The site on this target, an HTH araC/xylS-type domain-containing protein from Nitrospira sp. KM1, places charged side chains and exposed backbone beside leucines and methionines. A binder has to cover the nonpolar surface without leaving buried polar groups unpaired.

Target sequence: MGIPFSQYLTSIRITKAKLLLTGEGLSVTDVATMLGFSDSFAFSHFFKRIEGCSPSAFKRRQTSRYDLNYKMMAL

Starting antibody Fv: VH: EVQLVESGGDLVKPGGSLKLSCAASGFPFSVYYMSWVRQTPDKRLEWVATIKHDGSSTYYPDTVKGRFTISRDNAKNTLYLQMSSLKSEDTAMYYCTRALYFGDGKWIIFSYWGQGTSVTVSS VL: NIMMTQSPSSLAVSAGEKVTMNCKSSQSLLNSKIKKNLLAWYQQKPGQSPKLLIYWASSRRSGVPDRFTGSGSGTDFTLTISSVQTEDLAVYYCHQGLSISSSTFGGGTKLEIK

The two are predicted to dock like this:
Amino acid sequence: MGIPFSQYLTSIRITKAKLLLTGEGLSVTDVATMLGFSDSFAFSHFFKRIEGCSPSAFKRRQTSRYDLNYKMMAL
Amino acid sequence: EVQLVESGGDLVKPGGSLKLSCAASGFPFSVYYMSWVRQTPDKRLEWVATIKHDGSSTYYPDTVKGRFTISRDNAKNTLYLQMSSLKSEDTAMYYCTRALYFGDGKWIIFSYWGQGTSVTVSS
Amino acid sequence: NIMMTQSPSSLAVSAGEKVTMNCKSSQSLLNSKIKKNLLAWYQQKPGQSPKLLIYWASSRRSGVPDRFTGSGSGTDFTLTISSVQTEDLAVYYCHQGLSISSSTFGGGTKLEIK
């Protein structure tokens, strides 16, 4: 692993978020709850900081991609 | 696109055994809990088995515990259900399902379902 | 073991009418940590497998039309279709997923279009 532990954890969290938003078709608010954010604003801020777009905008795009190296994560 | 394709359903006699398979594609199979849910001839739905994403834990209702074994091969993207000591009440359409599982093991939802494979247990 | 009871067992309505069907659980489905009811609704059209419509009692999955509304809390839940379309002909199942080792379905409500 060639990246800081905090960047690795962020990469896992963002990958889970993407899968729940598009792979499962869940609402932004519910994904925030599932990932343990205090509210959807906190989740949206986190997501936008990493992805450069809001979770809602990401969910609307049908061309989403995500990192399949997360296969140790449970959903 | 998500696909779940079940196979292996057949006509068997009471006391017999059968192994069902489910080929998965279009999603990262190895990160999902997977389940089997069956639909009996009267159209009732009954959960049958669940397996953790890495295969380390399995769960069954009392109706099939000790007779059915769920397993998975993540290298082949395949889910299995080994059934033994089959009874007439096991007659059903068996669905492979993708399970959304969250919390510390507290919640489950069956987010995608295959087309099913038919099992008939009759003399 | 949590019993799930659906009513009515069947009903028939004209297209455009409002439909309400009920689901009752033998114990509360409310999870106090996340403040969500662990109740889902599935739709099974003739000749098809079930499809998830509603999770957490009231959350619509992406692609589910706005005419489908889930409501209720605790032990009493309702699925409402505000203006029934001909393609809504199906059996609707409620489901509790309270734990990974406890998962039960209601007996279903068959919706027919006159």

Residues are numbered sequentially along each chain, not by an antibody scheme. All structures and binding changes are computed predictions, not laboratory measurements.

At the start, target Glu24 is surrounded by heavy-chain Tyr32, Arg98, Leu100 and Ser111 and light-chain Arg61. Target Asp30 meets light-chain Lys36, Tyr55, Trp56 and Ser59. Each candidate is made from, and compared with, the best design so far, called the incumbent.

## Candidate 1: heavy-chain Tyr32

Once heavy-chain Tyr32 to Glu is introduced, the predicted interaction weakens sharply. This CDR-H1 tyrosine hydrogen-bonds to target Glu24 and rests against target Leu75. The variant cannot be placed reliably, so repulsion between the two glutamates is only an inference.

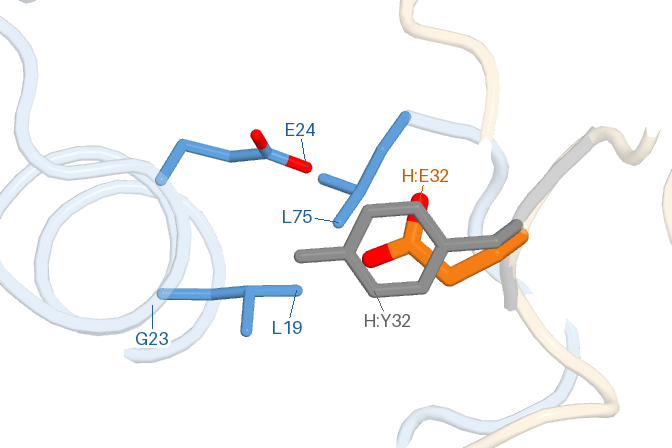
Heavy-chain Tyr32 (gray) to Glu (orange), with the variant overlaid on the earlier pose and target Leu19, Gly23, Glu24 and Leu75 in blue. Dashes in these pictures mark polar contacts in a single prediction; the text goes by what most predictions agree on, which may be fewer bonds.

## Candidate 2: light-chain Arg61

With light-chain Arg61 to Asn in place, predicted binding falls steeply. The CDR-L2 arginine forms a salt bridge with target Glu24, hydrogen-bonds to its backbone and lies against target Gly25. No dependable pose emerges for the variant, but asparagine, short and neutral, probably cannot replace these contacts.

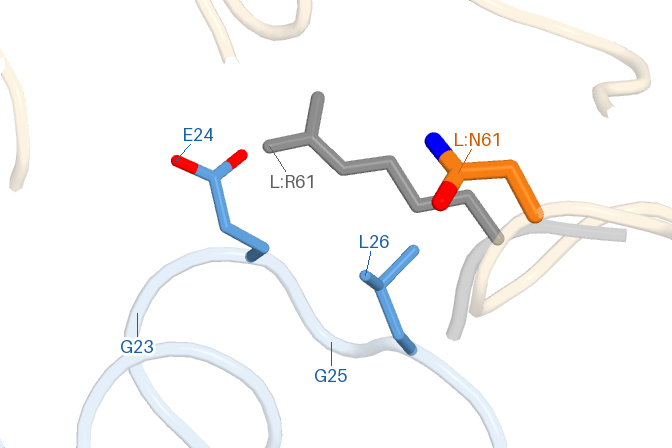
Light-chain Arg61 to Asn, with target Gly23, Glu24, Gly25 and Leu26.

## Candidate 3: heavy-chain Tyr32

For the heavy-chain Tyr32 to Phe variant, binding is expected to deteriorate. Lacking the hydroxyl, the ring gives up target Glu24 and Leu75 and meets target Leu19, while heavy-chain Trp107 gains contact with target Met34. These nonpolar gains apparently do not repay the loss.

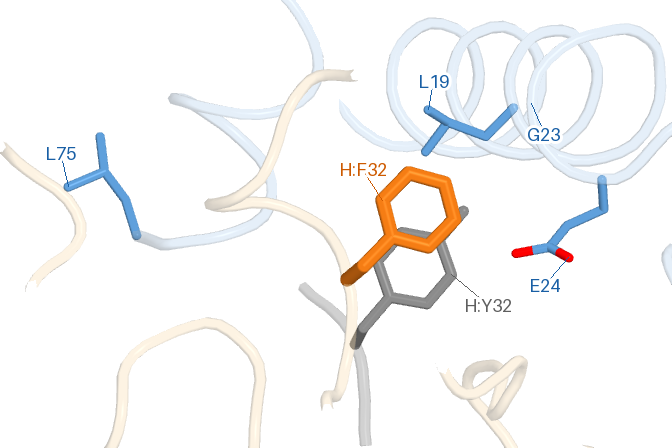
Heavy-chain Tyr32 to Phe, with target Leu19, Gly23, Glu24 and Leu75.

## Candidate 4: light-chain Ser59

The prediction for light-chain Ser59 to Leu is that binding is far down. This CDR-L2 serine donates a hydrogen bond to target Asp30. Leucine cannot, and it may crowd the carboxylate with nonpolar bulk, although the modelled complex is too uncertain to show this.

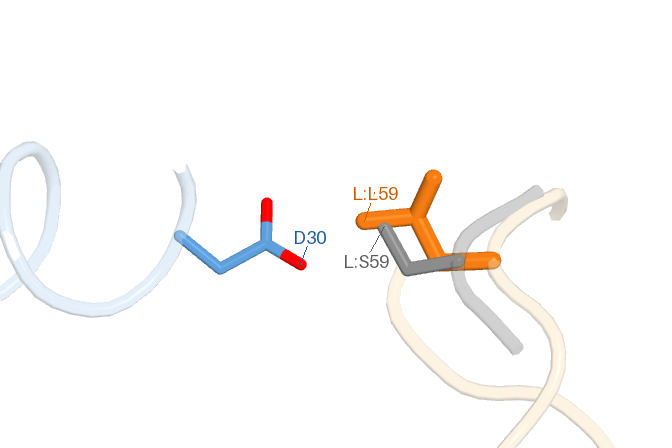
Light-chain Ser59 to Leu, with target Asp30.

## Candidate 5: heavy-chain Tyr32

The heavy-chain Tyr32 to Asp variant is predicted to be a much weaker binder than the incumbent. As with glutamate, its placement is unresolved. Both edits remove the ring that contacts target Glu24 and Leu75 and fare worse than phenylalanine, suggesting that an acid is especially unwelcome here.

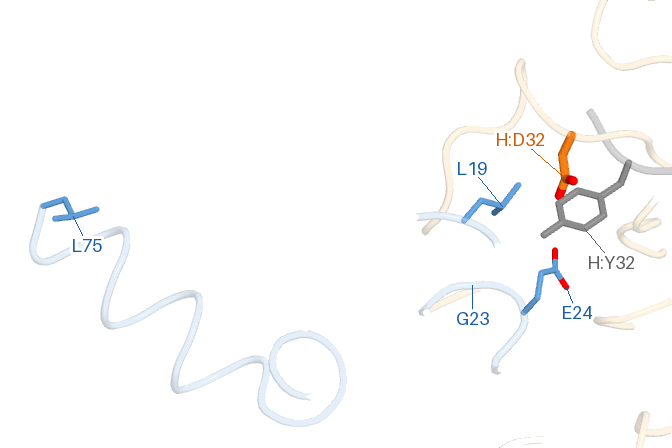
Heavy-chain Tyr32 to Asp, with target Leu19, Gly23, Glu24 and Leu75.

## Candidate 6: heavy-chain Phe102

The heavy-chain Phe102 to Leu edit boosts predicted affinity and is carried forward. Both side chains at this CDR-H3 position lie against target Met34, so the contacts alone do not explain the gain. A smaller aliphatic group may fit the methionine more easily than a rigid ring does.

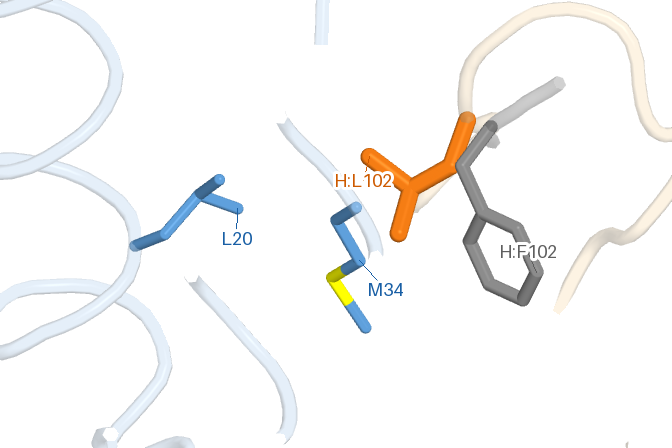
Heavy-chain Phe102 to Leu, with target Leu20 and Met34.

## Candidate 7: heavy-chain Tyr32

Once heavy-chain Tyr32 to Trp is introduced, the modelled interaction weakens. Like phenylalanine, tryptophan trades target Glu24 and Leu75 for target Leu19. Heavy-chain Val31 also loses target Met73 and its backbone hydrogen bond to target Leu75, and heavy-chain Leu100 parts from that same leucine. The larger ring seems to unsettle the hold on the target's C-terminal tail.

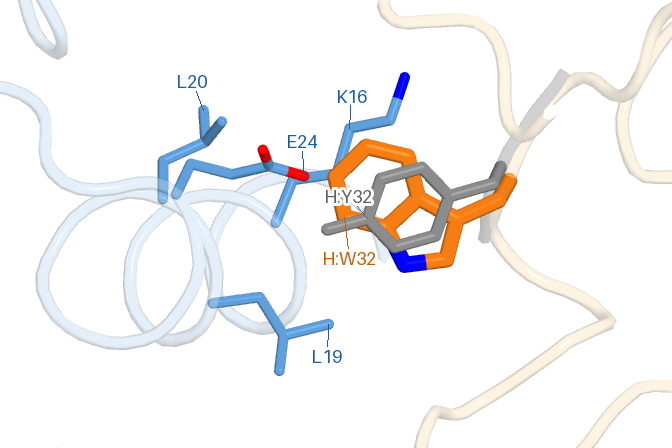
Heavy-chain Tyr32 to Trp, with the earlier binder overlaid on the new pose, beside target Lys16, Leu19, Leu20 and Glu24.

## Candidate 8: heavy-chain Leu102

With heavy-chain Leu102 to Lys in place, predicted binding stays about level, and the incumbent keeps leucine. Lysine maintains the contact with target Met34, which heavy-chain Leu100 now also reaches. Its methylene chain plausibly stands in for leucine's nonpolar surface.

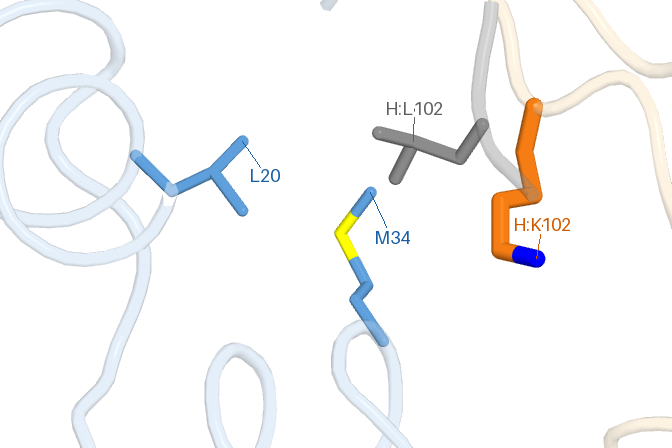
Heavy-chain Leu102 to Lys, with target Leu20 and Met34.

## Candidate 9: light-chain Ser62

For the light-chain Ser62 to Asp variant, binding is expected to improve. This CDR-L2 position stays against target Gly25 and keeps their backbone-to-backbone hydrogen bond, though serine's side-chain bond to that glycine is lost. The hydrogen bond to target Lys59 becomes a salt bridge, which probably outweighs the loss. Asp62 joins heavy-chain Leu102 in the incumbent.

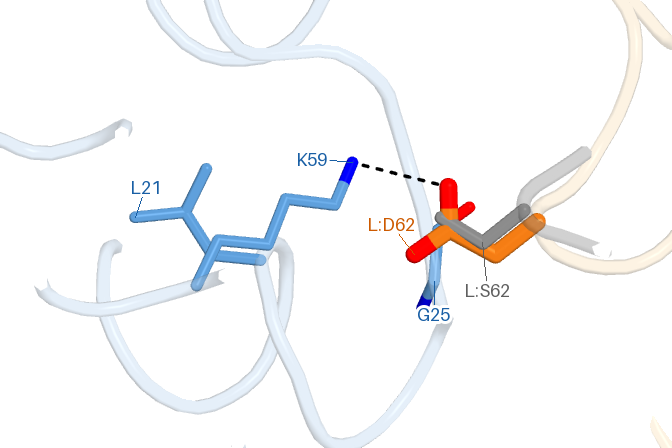
Light-chain Ser62 to Asp, with target Leu21, Gly25 and Lys59.

## Candidate 10: heavy-chain Val31

The prediction for heavy-chain Val31 to Gln is that binding is down. This CDR-H1 valine contacts target Met73 and shares a backbone hydrogen bond with target Leu75. Glutamine only grazes target Met72 through Leu75, and heavy-chain Pro28 loses target Leu19. A compact side chain may be what lets the two backbones pair.

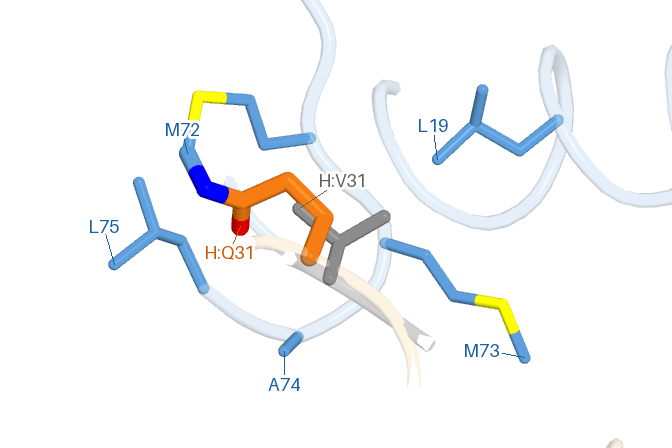
Heavy-chain Val31 to Gln, with target Leu19, Met72, Met73, Ala74 and Leu75.

## Candidate 11: heavy-chain Tyr101

The heavy-chain Tyr101 to Lys variant is predicted to be a stronger binder than the incumbent, and replaces it. This CDR-H3 position exchanges a backbone hydrogen bond with target Leu75 for packing against that residue. Heavy-chain Leu100 gains target Leu26 and Met34, while light-chain Lys36 loses its salt bridge to target Asp30. The benefit may come from better seating of the loop on the nonpolar patch, since the new lysine forms no salt bridge with the target.

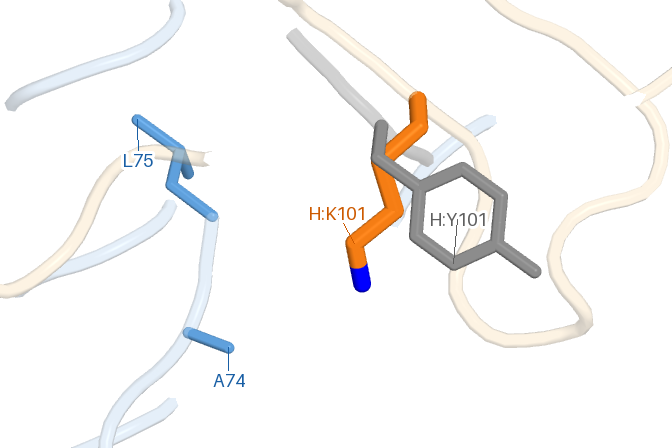
Heavy-chain Tyr101 to Lys, with target Ala74 and Leu75.

## Candidate 12: heavy-chain Val31

The heavy-chain Val31 to Gln edit, now made alongside heavy-chain Lys101, again compromises predicted affinity. Valine here contacts target Tyr70 and Met73 and bonds to the backbone of target Leu75, whereas glutamine lies only against target Leu19. Heavy-chain Tyr32 also loses target Leu75, again suggesting a looser hold on the tail.

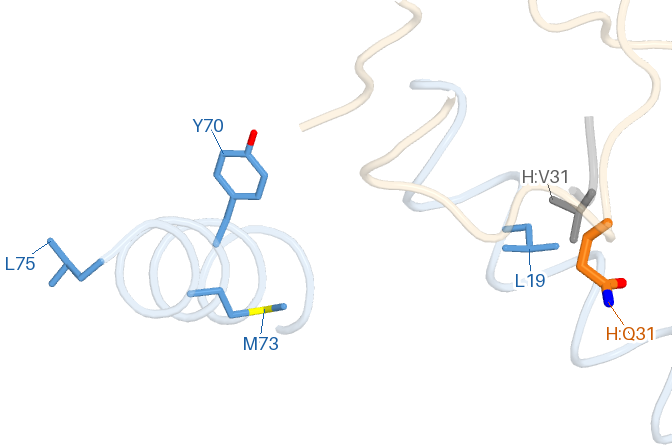
Heavy-chain Val31 to Gln, with target Leu19, Tyr70, Met73 and Leu75.

## Candidate 13: light-chain Leu38

Once light-chain Leu38 to Val is introduced, the computed interaction weakens greatly. Neither residue at this CDR-L1 position touches the target consistently. Light-chain Ile34 loses target Thr33, but light-chain Lys36 regains its salt bridge to target Asp30 and heavy-chain Leu102 reaches target Leu20. These shifts do not explain so large a drop; Leu38 may support the neighboring loops.

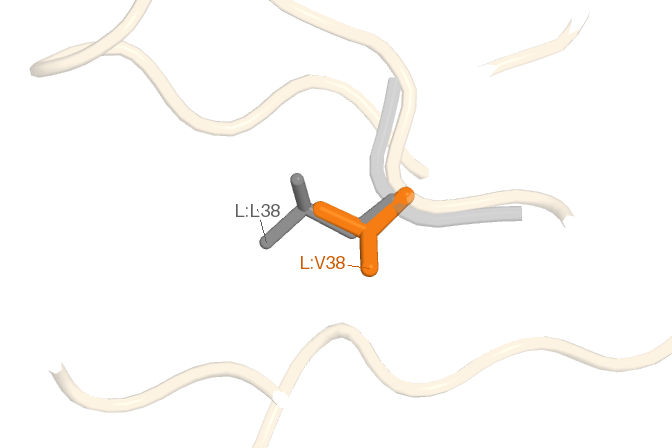
Light-chain Leu38 to Val, with no target residue near enough to be drawn.

## Candidate 14: heavy-chain Tyr32

For heavy-chain Tyr32 to Phe in the present incumbent, binding is expected to deteriorate. Tyrosine now rests on target Leu75 without a hydrogen bond to target Glu24. Phenylalanine loses the leucine and merely brushes the glutamate. The earlier hydrogen bond therefore cannot be tyrosine's whole advantage, and its placement against the target's tail may matter too.

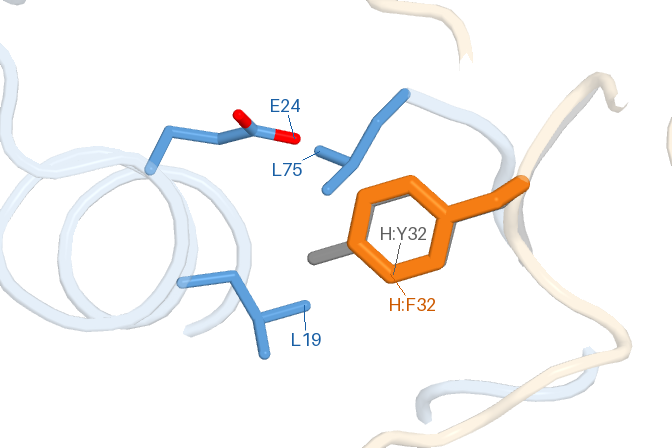
Heavy-chain Tyr32 to Phe, with target Leu19, Glu24 and Leu75.

## Candidate 15: heavy-chain Tyr33

The prediction for heavy-chain Tyr33 to Leu is that binding is essentially flat, and the edit is not kept. This CDR-H1 tyrosine only skims target Ala74 and Leu75, and leucine skims just the latter. Heavy-chain Tyr112 gains a hydrogen bond to the backbone of target Gly23 while heavy-chain Leu100 loses target Leu26, changes that may offset each other.

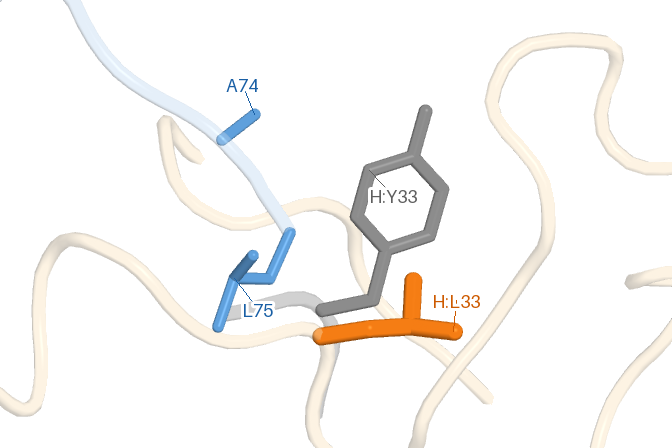
Heavy-chain Tyr33 to Leu, with target Ala74 and Leu75.

## The resulting design

The best design combines heavy-chain Phe102 to Leu, light-chain Ser62 to Asp and heavy-chain Tyr101 to Lys. It is predicted to bind far better than the start, with moderate confidence in the modelled interface.

Final sequence: VH: EVQLVESGGDLVKPGGSLKLSCAASGFPFSVYYMSWVRQTPDKRLEWVATIKHDGSSTYYPDTVKGRFTISRDNAKNTLYLQMSSLKSEDTAMYYCTRALKLGDGKWIIFSYWGQGTSVTVSS VL: NIMMTQSPSSLAVSAGEKVTMNCKSSQSLLNSKIKKNLLAWYQQKPGQSPKLLIYWASSRRDGVPDRFTGSGSGTDFTLTISSVQTEDLAVYYCHQGLSISSSTFGGGTKLEIK

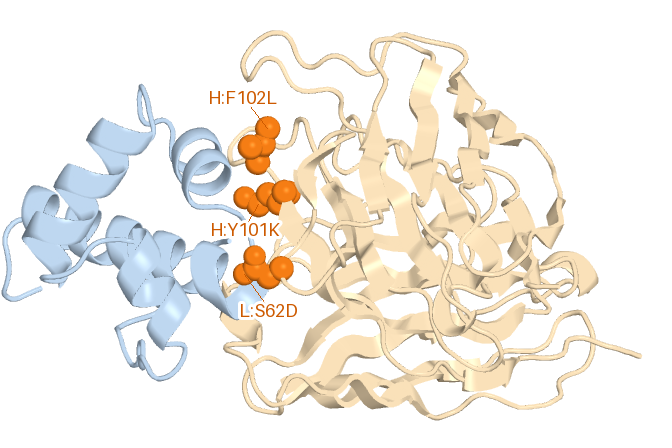
The final complex, with the target pale blue, the binder pale orange and side chains that differ from the start as orange spheres.

## What the predictions favor

On the polar side, the predictions favor complementary charges and hydrogen-bond donors. Target Glu24 pairs with heavy-chain Arg98 and Ser111 and light-chain Arg61, target Asp30 with the hydroxyls of light-chain Tyr55 and Ser59, and target Lys59 with an acid at light-chain position 62. Of these, only light-chain positions 59, 61 and 62 are tested by edits.

Around target Met34, heavy-chain Leu100 and Trp107 and light-chain Trp56 supply nonpolar cover, and heavy-chain position 102 does better with leucine or lysine than with phenylalanine. Along the target's tail, the favored heavy-chain residues are compact Val31, tyrosine at 32 and lysine at 101, while position 33 tolerates leucine.

The predictions disfavor acids or other aromatic rings at heavy-chain position 32 and glutamine at 31. In the light chain, they argue against losing the long cation at 61, placing nonpolar bulk at 59, or shortening Leu38, even though it makes no lasting contact with the target.